# Fitting a nanobody to an ABC transporter ATP-binding protein

The surface this nanobody covers is mostly loops, with a little helix and strand, and offers a mix of nonpolar side chains, acidic groups and exposed backbone. It belongs to an ABC transporter ATP-binding protein from the Terrabacteria group.

Target sequence: MSTVTTNTAQASGGRHEAPTPLLELDGVRAGYGPIEVLHGVDLAVAPGTVMALLGPNGGGKTSTLKICSGILPITQGELRMAGRCVNGAEASDLAKLGVCSIPEGRGIFANLTVRENLWIATGTGSDLAKLEEIAYNRFPILGKRKNQLAGSMSGGEQQMLALSRALGTDPTVLLLDELSMGLAPRIVSQMYDIVGQLVDEGLTILVAEQFARAVLPIADRAALMLHGRVVRVGAPDEIENELSNSYLGG

Starting nanobody: EVQLVESGGGLVQPGRSLTLSCAASGFSLELRYMGWYRQAPGKQRELVAAINSKGTDYADSVKGRFTISRDNAKNSIYLQMNSLRPEDTALYYCAKVPRIGGLPGPAELATLWGQGTQVTVSS

Predicted starting complex, target first:
Amino acid sequence: MSTVTTNTAQASGGRHEAPTPLLELDGVRAGYGPIEVLHGVDLAVAPGTVMALLGPNGGGKTSTLKICSGILPITQGELRMAGRCVNGAEASDLAKLGVCSIPEGRGIFANLTVRENLWIATGTGSDLAKLEEIAYNRFPILGKRKNQLAGSMSGGEQQMLALSRALGTDPTVLLLDELSMGLAPRIVSQMYDIVGQLVDEGLTILVAEQFARAVLPIADRAALMLHGRVVRVGAPDEIENELSNSYLGG
Amino acid sequence: EVQLVESGGGLVQPGRSLTLSCAASGFSLELRYMGWYRQAPGKQRELVAAINSKGTDYADSVKGRFTISRDNAKNSIYLQMNSLRPEDTALYYCAKVPRIGGLPGPAELATLWGQGTQVTVSS
Repeated sequence: MSTVTTNTAQASGGRHEAPTPLLELDGVRAGYGPIEVLHGVDLAVAPGTVMALLGPNGGGKTSTLKICSGILPITQGELRMAGRCVNGAEASDLAKLGVCSIPEGRGIFANLTVRENLWIATGTGSDLAKLEEIAYNRFPILGKRKNQLAGSMSGGEQQMLALSRALGTDPTVLLLDELSMGLAPRIVSQMYDIVGQLVDEGLTILVAEQFARAVLPIADRAALMLHGRVVRVGAPDEIENELSNSYLGG
Repeated sequence: EVQLVESGGGLVQPGRSLTLSCAASGFSLELRYMGWYRQAPGKQRELVAAINSKGTDYADSVKGRFTISRDNAKNSIYLQMNSLRPEDTALYYCAKVPRIGGLPGPAELATLWGQGTQVTVSS
């Protein structure tokens, strides 16, 4: 994965060079059939940080995450991981590189139990006990309902399970699409507390949210996405103010 | 305002020990994945050791000789280097380490570097 450029020129300013972005979109265009929805997206996510991708629904957030996971093909521009162009990689190839996504809505197998959902996330049976321990310590309700079918649980419990499954893959980059959608504030807070701990432990995260408040405590940077473009990157509270202004229509 | 400052380097004889310190200011090291990298003359910067709340990781070349530790009260990490060899001679850097597939990431992806402290192992 990591062919990196070394030492052809030294920065003169007394600070270390900025790190290579772990995930980067450079002028990315994409769409669905004849309809273009991403119109030149520039976005860079530094290793071990949280980038919050904010904006109104329909602005391109989900399509951007689908580009990063290999689900939506790029028509122009580049997707890079650790400086290497990965255009044309299939979703399975990006998953092998450690890209893990939790899609909007459904990240679980509804006809399997909680325990079975966790089991499928492991590559061997030897890791199941560890994965279960971690999942149930994070979200005790999953342990209480470990033999219950995942489809019969609440949306919040399903999202907890989806997050737990994703983490069982030891991801390099975690892509989160509107984890907070339709959930009680207490559940949202609980999930983002866990996400914040993972970032502190070195995980790199790109999270799309409409509710900037939910992600503000853990985001290192925020990007405002409007009309298929990232129009601003900055401090999360700064971008939240601009998001509020962008909702003020006629 | 966010800084890492390394100290404790110096000249030592082979077989001896040395302890490096890295003090953080402007942020808390607690829970963070932090580590030591080193760069010998003419070589690429390489991971030496990393630590977070879940455990420690070591380069094969230093396992059993070096120990990384953290003191949250002093907001510092340390590298205890025992049984030093001439090939351990390098500039040692403290950095924030990204997790790559569950493992500490290479220097090219590490962030928030200190200025480095020189360790020279020579007779």

All structures and binding outcomes here are computed estimates, and none has been measured. Numbering runs sequentially along each chain, without an antibody scheme. Every substitution is made in the binder, on the best design so far, called the baseline.

## 1. Asn52His

Asn52 in CDR2 only grazes target Glu201. Is it true that Asn52His would impair recognition?

True, recognition is predicted to suffer, and the baseline stays. The mutant cannot be placed reliably on the target; perhaps the ring is too bulky here.

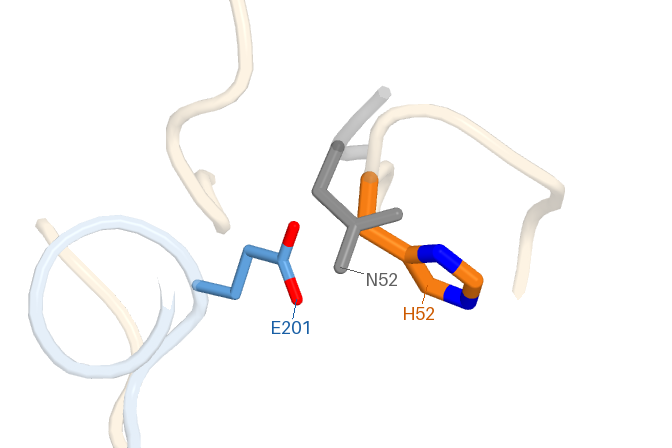
Asn52His, with the old side chain in gray, the new one in orange and target Glu201 in blue. Here and below, any dashes link polar atoms that lie close in one sampled model; a bond that most other predictions lack is treated as absent in the text.

## 2. Lys96Ser

Binder Lys96 in CDR3 hydrogen-bonds to the backbone of target Gly48. How would you characterise binding after Lys96Ser?

Predicted binding is impaired, so lysine stays. No dependable pose emerges, and serine is probably too short to reach that backbone.

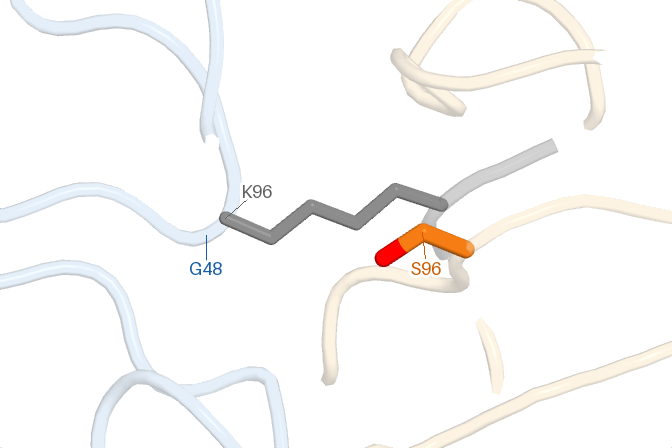
Lys96Ser beside target Gly48.

## 3. Leu109Gln

Leu109 in CDR3 rests against target Thr20, Pro47 and Ala82. Would the Leu109Gln mutant lose grip?

Yes, its modelled grip loosens greatly, and it is dropped. Its placement is uncertain, but a polar amide probably suits this largely nonpolar patch poorly.

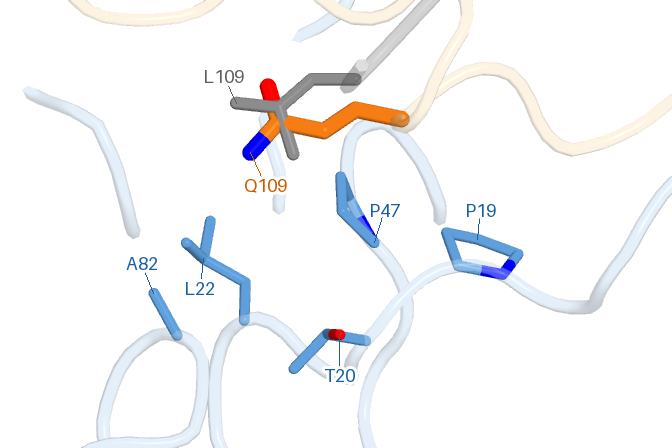
Leu109Gln among target Pro19, Thr20, Leu22, Pro47 and Ala82.

## 4. Tyr33Phe, Ser53Tyr and Pro98His

Tyr33 in CDR1 shares a backbone hydrogen bond with target Asp200 and lies against Glu201 and Gly202. Ser53 in CDR2 skims target Glu201, while Pro98 in CDR3 meets target Pro47. In which direction do Tyr33Phe, Ser53Tyr and Pro98His together push binding?

Steeply downward, by prediction, and none is kept. Without a trustworthy pose or separate mutants, no single substitution can be blamed.

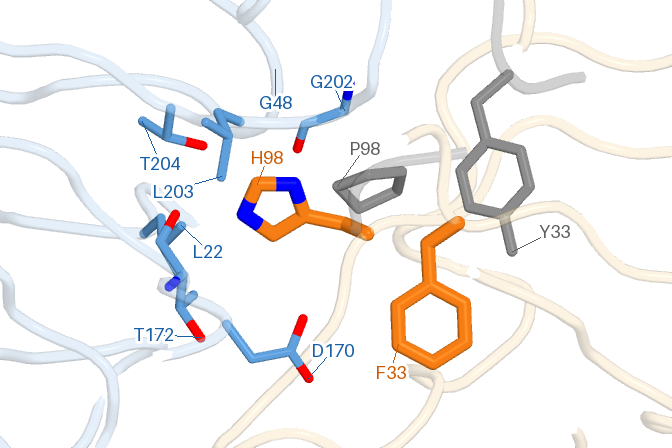
Pro98His and Tyr33Phe with target residues including Gly48, Thr172 and Gly202.

## 5. Gly101His

The backbone of Gly101 in CDR3 hydrogen-bonds to target Thr172. Is the nanobody a worse binder after Gly101His?

No, it is expected to bind about the same, and the baseline stands. In a shifted pose the bond survives, while histidine leans on target Leu97 and hydrogen-bonds to its backbone. Extra contacts need not bring a gain.

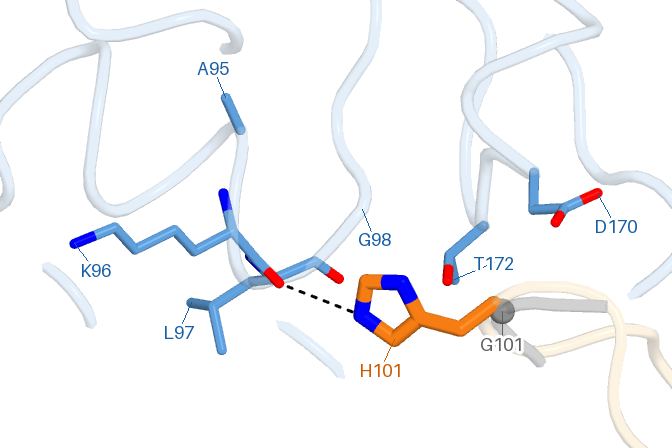
Gly101His near target Leu97, Asp170 and Thr172.

## 6. Arg32Leu

Arg32 in CDR1 lies against target Asp200 and forms a salt bridge with it. Arg32Leu would impair recognition: true?

True, computed recognition falls sharply, so arginine stays. There is no convincing pose, probably because leucine cannot pair with the carboxylate.

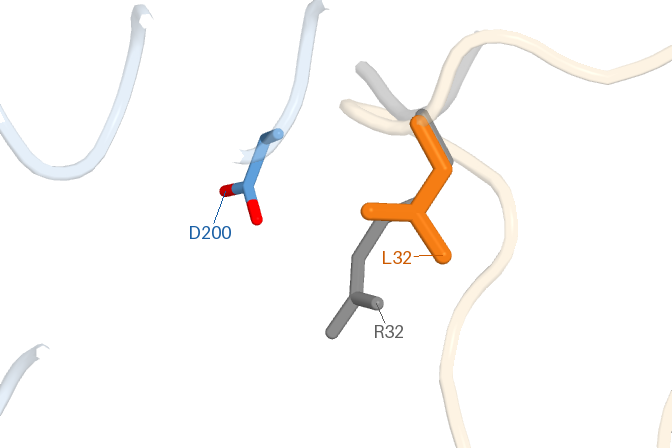
Arg32Leu, overlaid on the baseline pose, beside target Asp200.

## 7. Gly101Ser

Return to Gly101 and its backbone bond to target Thr172. How would you describe the outcome of Gly101Ser?

Weaker predicted binding, so glycine remains. No clear pose is found, and the contacts do not explain why serine fares worse than the larger histidine.

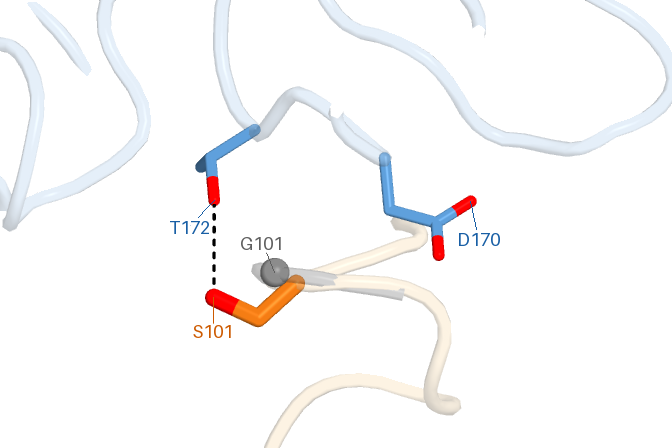
Gly101Ser with target Asp170 and Thr172.

## 8. Arg32Glu

Arg32 pairs its positive charge with target Asp200. If Arg32Glu were made, would the nanobody lose grip?

Yes, its predicted grip loosens severely, and the baseline holds. The mutant has no reliable placement; it presumably trades attraction for repulsion between acids.

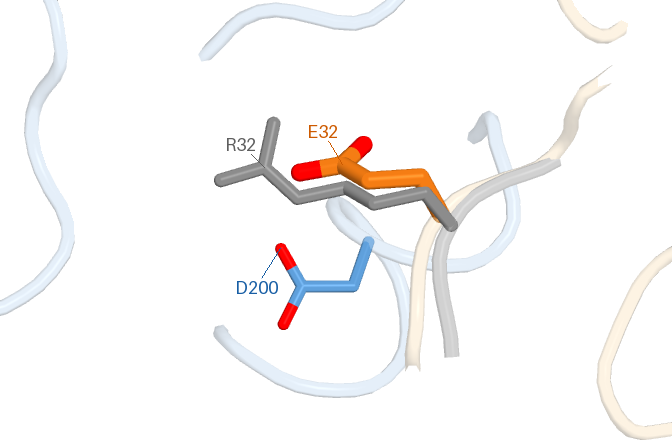
Arg32Glu, laid onto the baseline pose, with target Asp200.

## 9. Leu31Phe, Lys54Glu and Pro98Val

Leu31 in CDR1 brushes target Asp200 and Glu201, Lys54 in CDR2 rests on target Glu201, and Pro98 sits against target Pro47. Which way do Leu31Phe, Lys54Glu and Pro98Val move binding?

Nowhere much: predicted binding stays put, as does the baseline. The pose shifts, with Phe31 still peripheral, Glu54 against target Ile134 and Val98 on target Pro47. Binder Arg99 gains a salt bridge to target Asp170, but Ile100 leaves target Leu22 and Thr172, and Leu109 leaves target Ala82. Gains and losses may cancel.

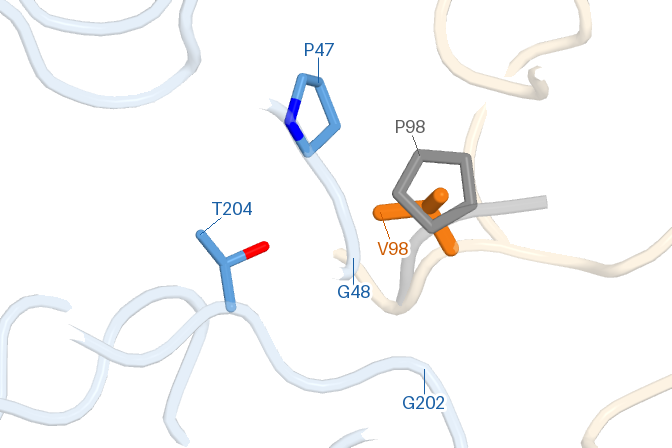
Pro98Val with target Pro47, Gly48, Gly202 and Thr204.

## 10. Leu31Phe

Leu31 makes only glancing contact with target Asp200 and Glu201. Does Leu31Phe alone make a worse binder than the baseline?

Yes, a far worse one by prediction, and it is set aside. No firm pose shows why. The ring may be hard to accommodate, a cost that its companion substitutions in the previous mutant apparently offset.

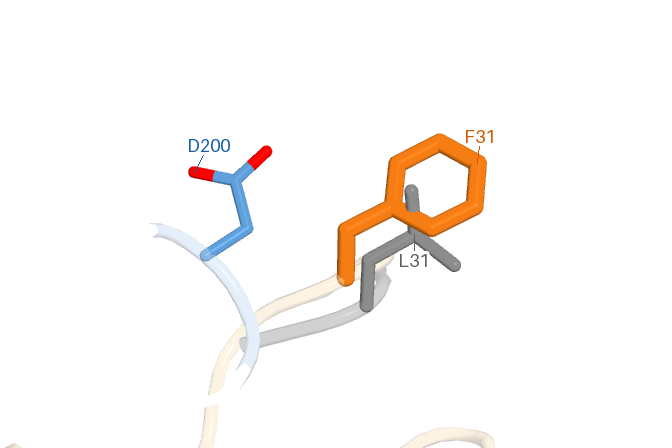
Leu31Phe, superimposed on the baseline pose, near target Asp200.

## 11. Val97Leu

Binder Val97 in CDR3 scarcely reaches target Gly202. Is it true that Val97Leu would harm recognition?

True, modelled recognition is much poorer, so valine stays. The mutant's placement is unresolved, and so faint a contact explains little. Valine may help shape the loop.

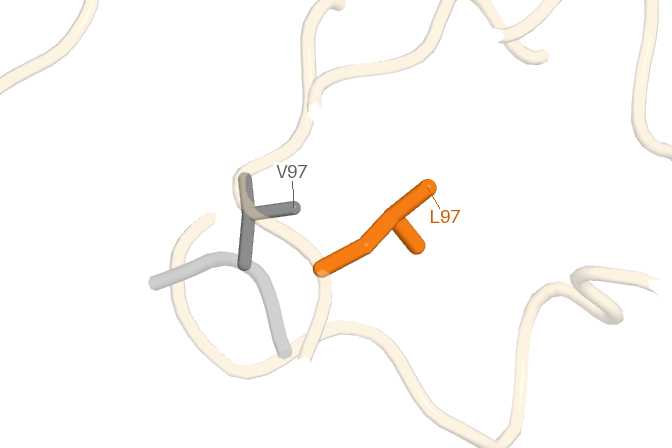
Val97Leu, with no target residue close enough to draw.

## 12. Lys54Leu

Lys54 lies against target Glu201 without forming a salt bridge. How would you characterise the effect of Lys54Leu?

Improved predicted binding, making this mutant the baseline. Leucine keeps the contact with target Glu201, binder Asn52 now hydrogen-bonds to that residue's backbone, and binder Arg99 packs against it. Removing the long, charged lysine may let these neighbours settle closer.

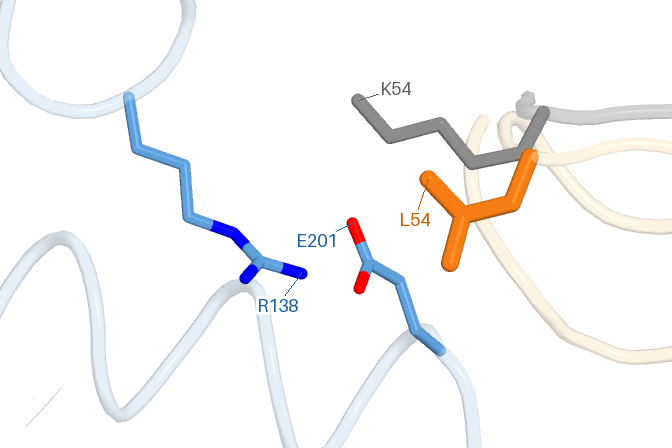
Lys54Leu with target Arg138 and Glu201.

## 13. Asn52Ser, Leu54Gly and Leu109Phe

Asn52 and Leu54 both engage target Glu201, while Leu109 covers target Thr20, Pro47 and Ala82. Would Asn52Ser, Leu54Gly and Leu109Phe together loosen the grip?

No, the computed grip tightens, and all three enter the baseline. The pose shifts, Ser52 and Gly54 make no lasting contact, and Phe109 adds target Leu22 to its patch. Binder Arg99 hydrogen-bonds to the backbone of target Glu201 instead of packing on that residue. Fuller nonpolar coverage or a trimmer CDR2 could help, but their effects cannot be separated.

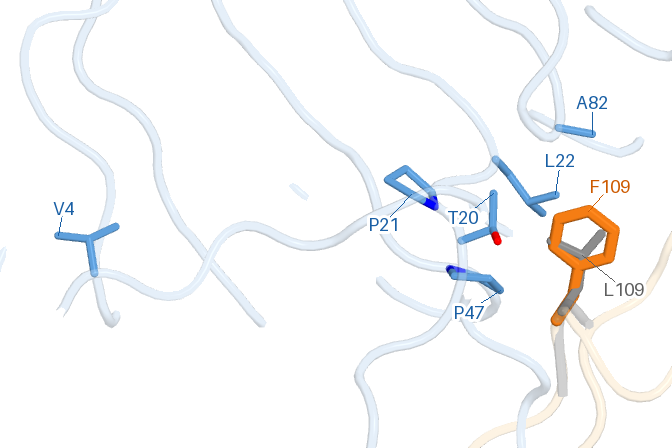
Leu109Phe among target Val4, Thr20, Pro21, Leu22, Pro47 and Ala82.

## 14. Leu31Asn

Leu31 still just skims target Asp200 and Glu201. In which direction does Leu31Asn push binding?

Upward, by prediction, and asparagine joins the baseline. The pose moves, yet Asn31 touches the same residues just as lightly, so contacts do not explain the gain. A compact polar group may suit this acidic edge.

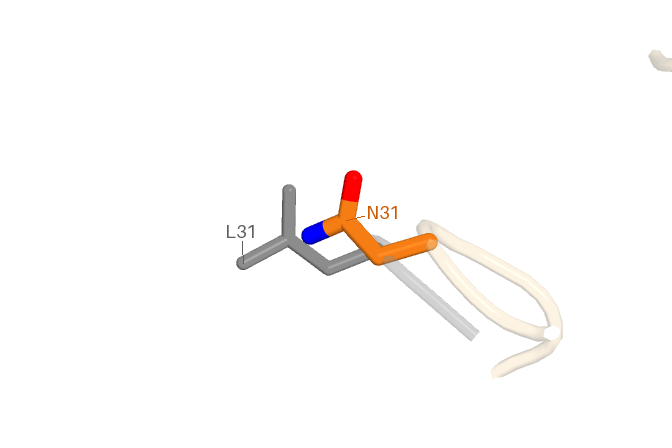
Leu31Asn, with no target residue near enough to show.

## 15. Arg32Gln, Phe109Leu and Leu112His

Arg32 bridges to target Asp200, Phe109 covers target Thr20, Leu22, Pro47 and Ala82, and Leu112 in CDR3 grazes target Gly14. Is the binder worse after Arg32Gln, Phe109Leu and Leu112His?

Yes, it is predicted to bind worse, and the baseline stands. In a shifted pose, Gln32 touches and hydrogen-bonds to target Asp200, Leu109 keeps the same partners, and His112 has no stable contact. Losing the salt bridge is a plausible cause, though this mutant does not isolate it.

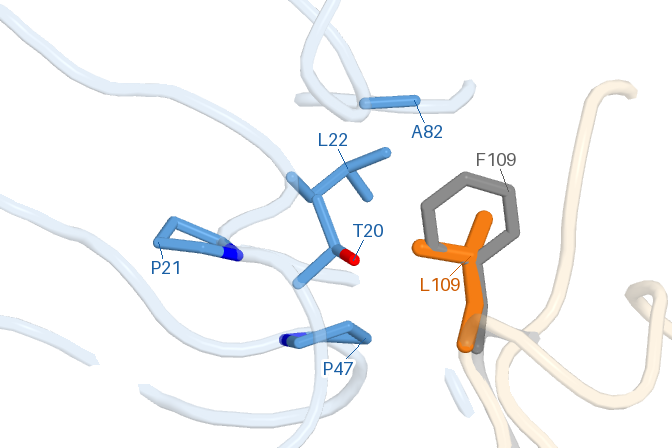
Phe109Leu with target Thr20, Pro21, Leu22, Pro47 and Ala82.

## What does this target want?

The best design is mutant 14, which differs from the start by Leu31Asn, Asn52Ser, Lys54Gly and Leu109Phe. It is predicted to bind far better, with moderate confidence in its modelled interface.

Final sequence: EVQLVESGGGLVQPGRSLTLSCAASGFSLENRYMGWYRQAPGKQRELVAAISSGGTDYADSVKGRFTISRDNAKNSIYLQMNSLRPEDTALYYCAKVPRIGGLPGPAEFATLWGQGTQVTVSS

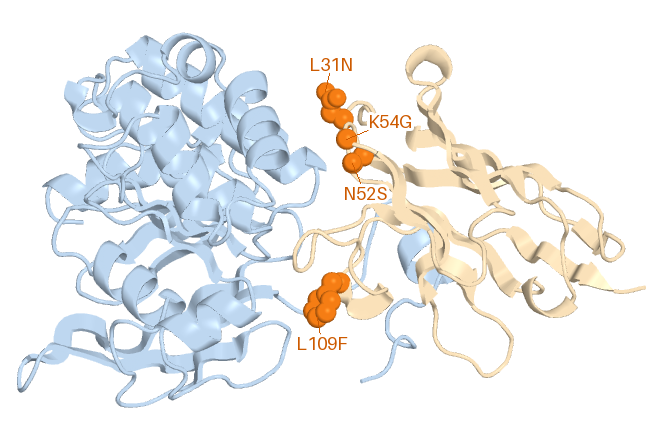
The whole final complex, with the target pale blue, the binder pale orange and side chains that differ from the start as orange spheres.

The predictions favor a positive arginine at binder position 32, facing target Asp200, and a large nonpolar side chain at 109, over target Thr20, Leu22, Pro47 and Ala82. Binder Tyr33 and Arg99 hydrogen-bond to the target backbone from Asp200 to Gly202, while Pro98, Ile100 and Gly101 hold CDR3 against target Pro47, Leu22 and Thr172.

Elsewhere in the binder, they favor a compact polar residue at 31 and accept small ones at 52 and 54, at least alongside Phe109. They argue against neutralising or reversing the charge at 32, putting a polar amide at 109, and making lone changes to a ring at 31 or 52, serine at 96 or 101, or leucine at 97.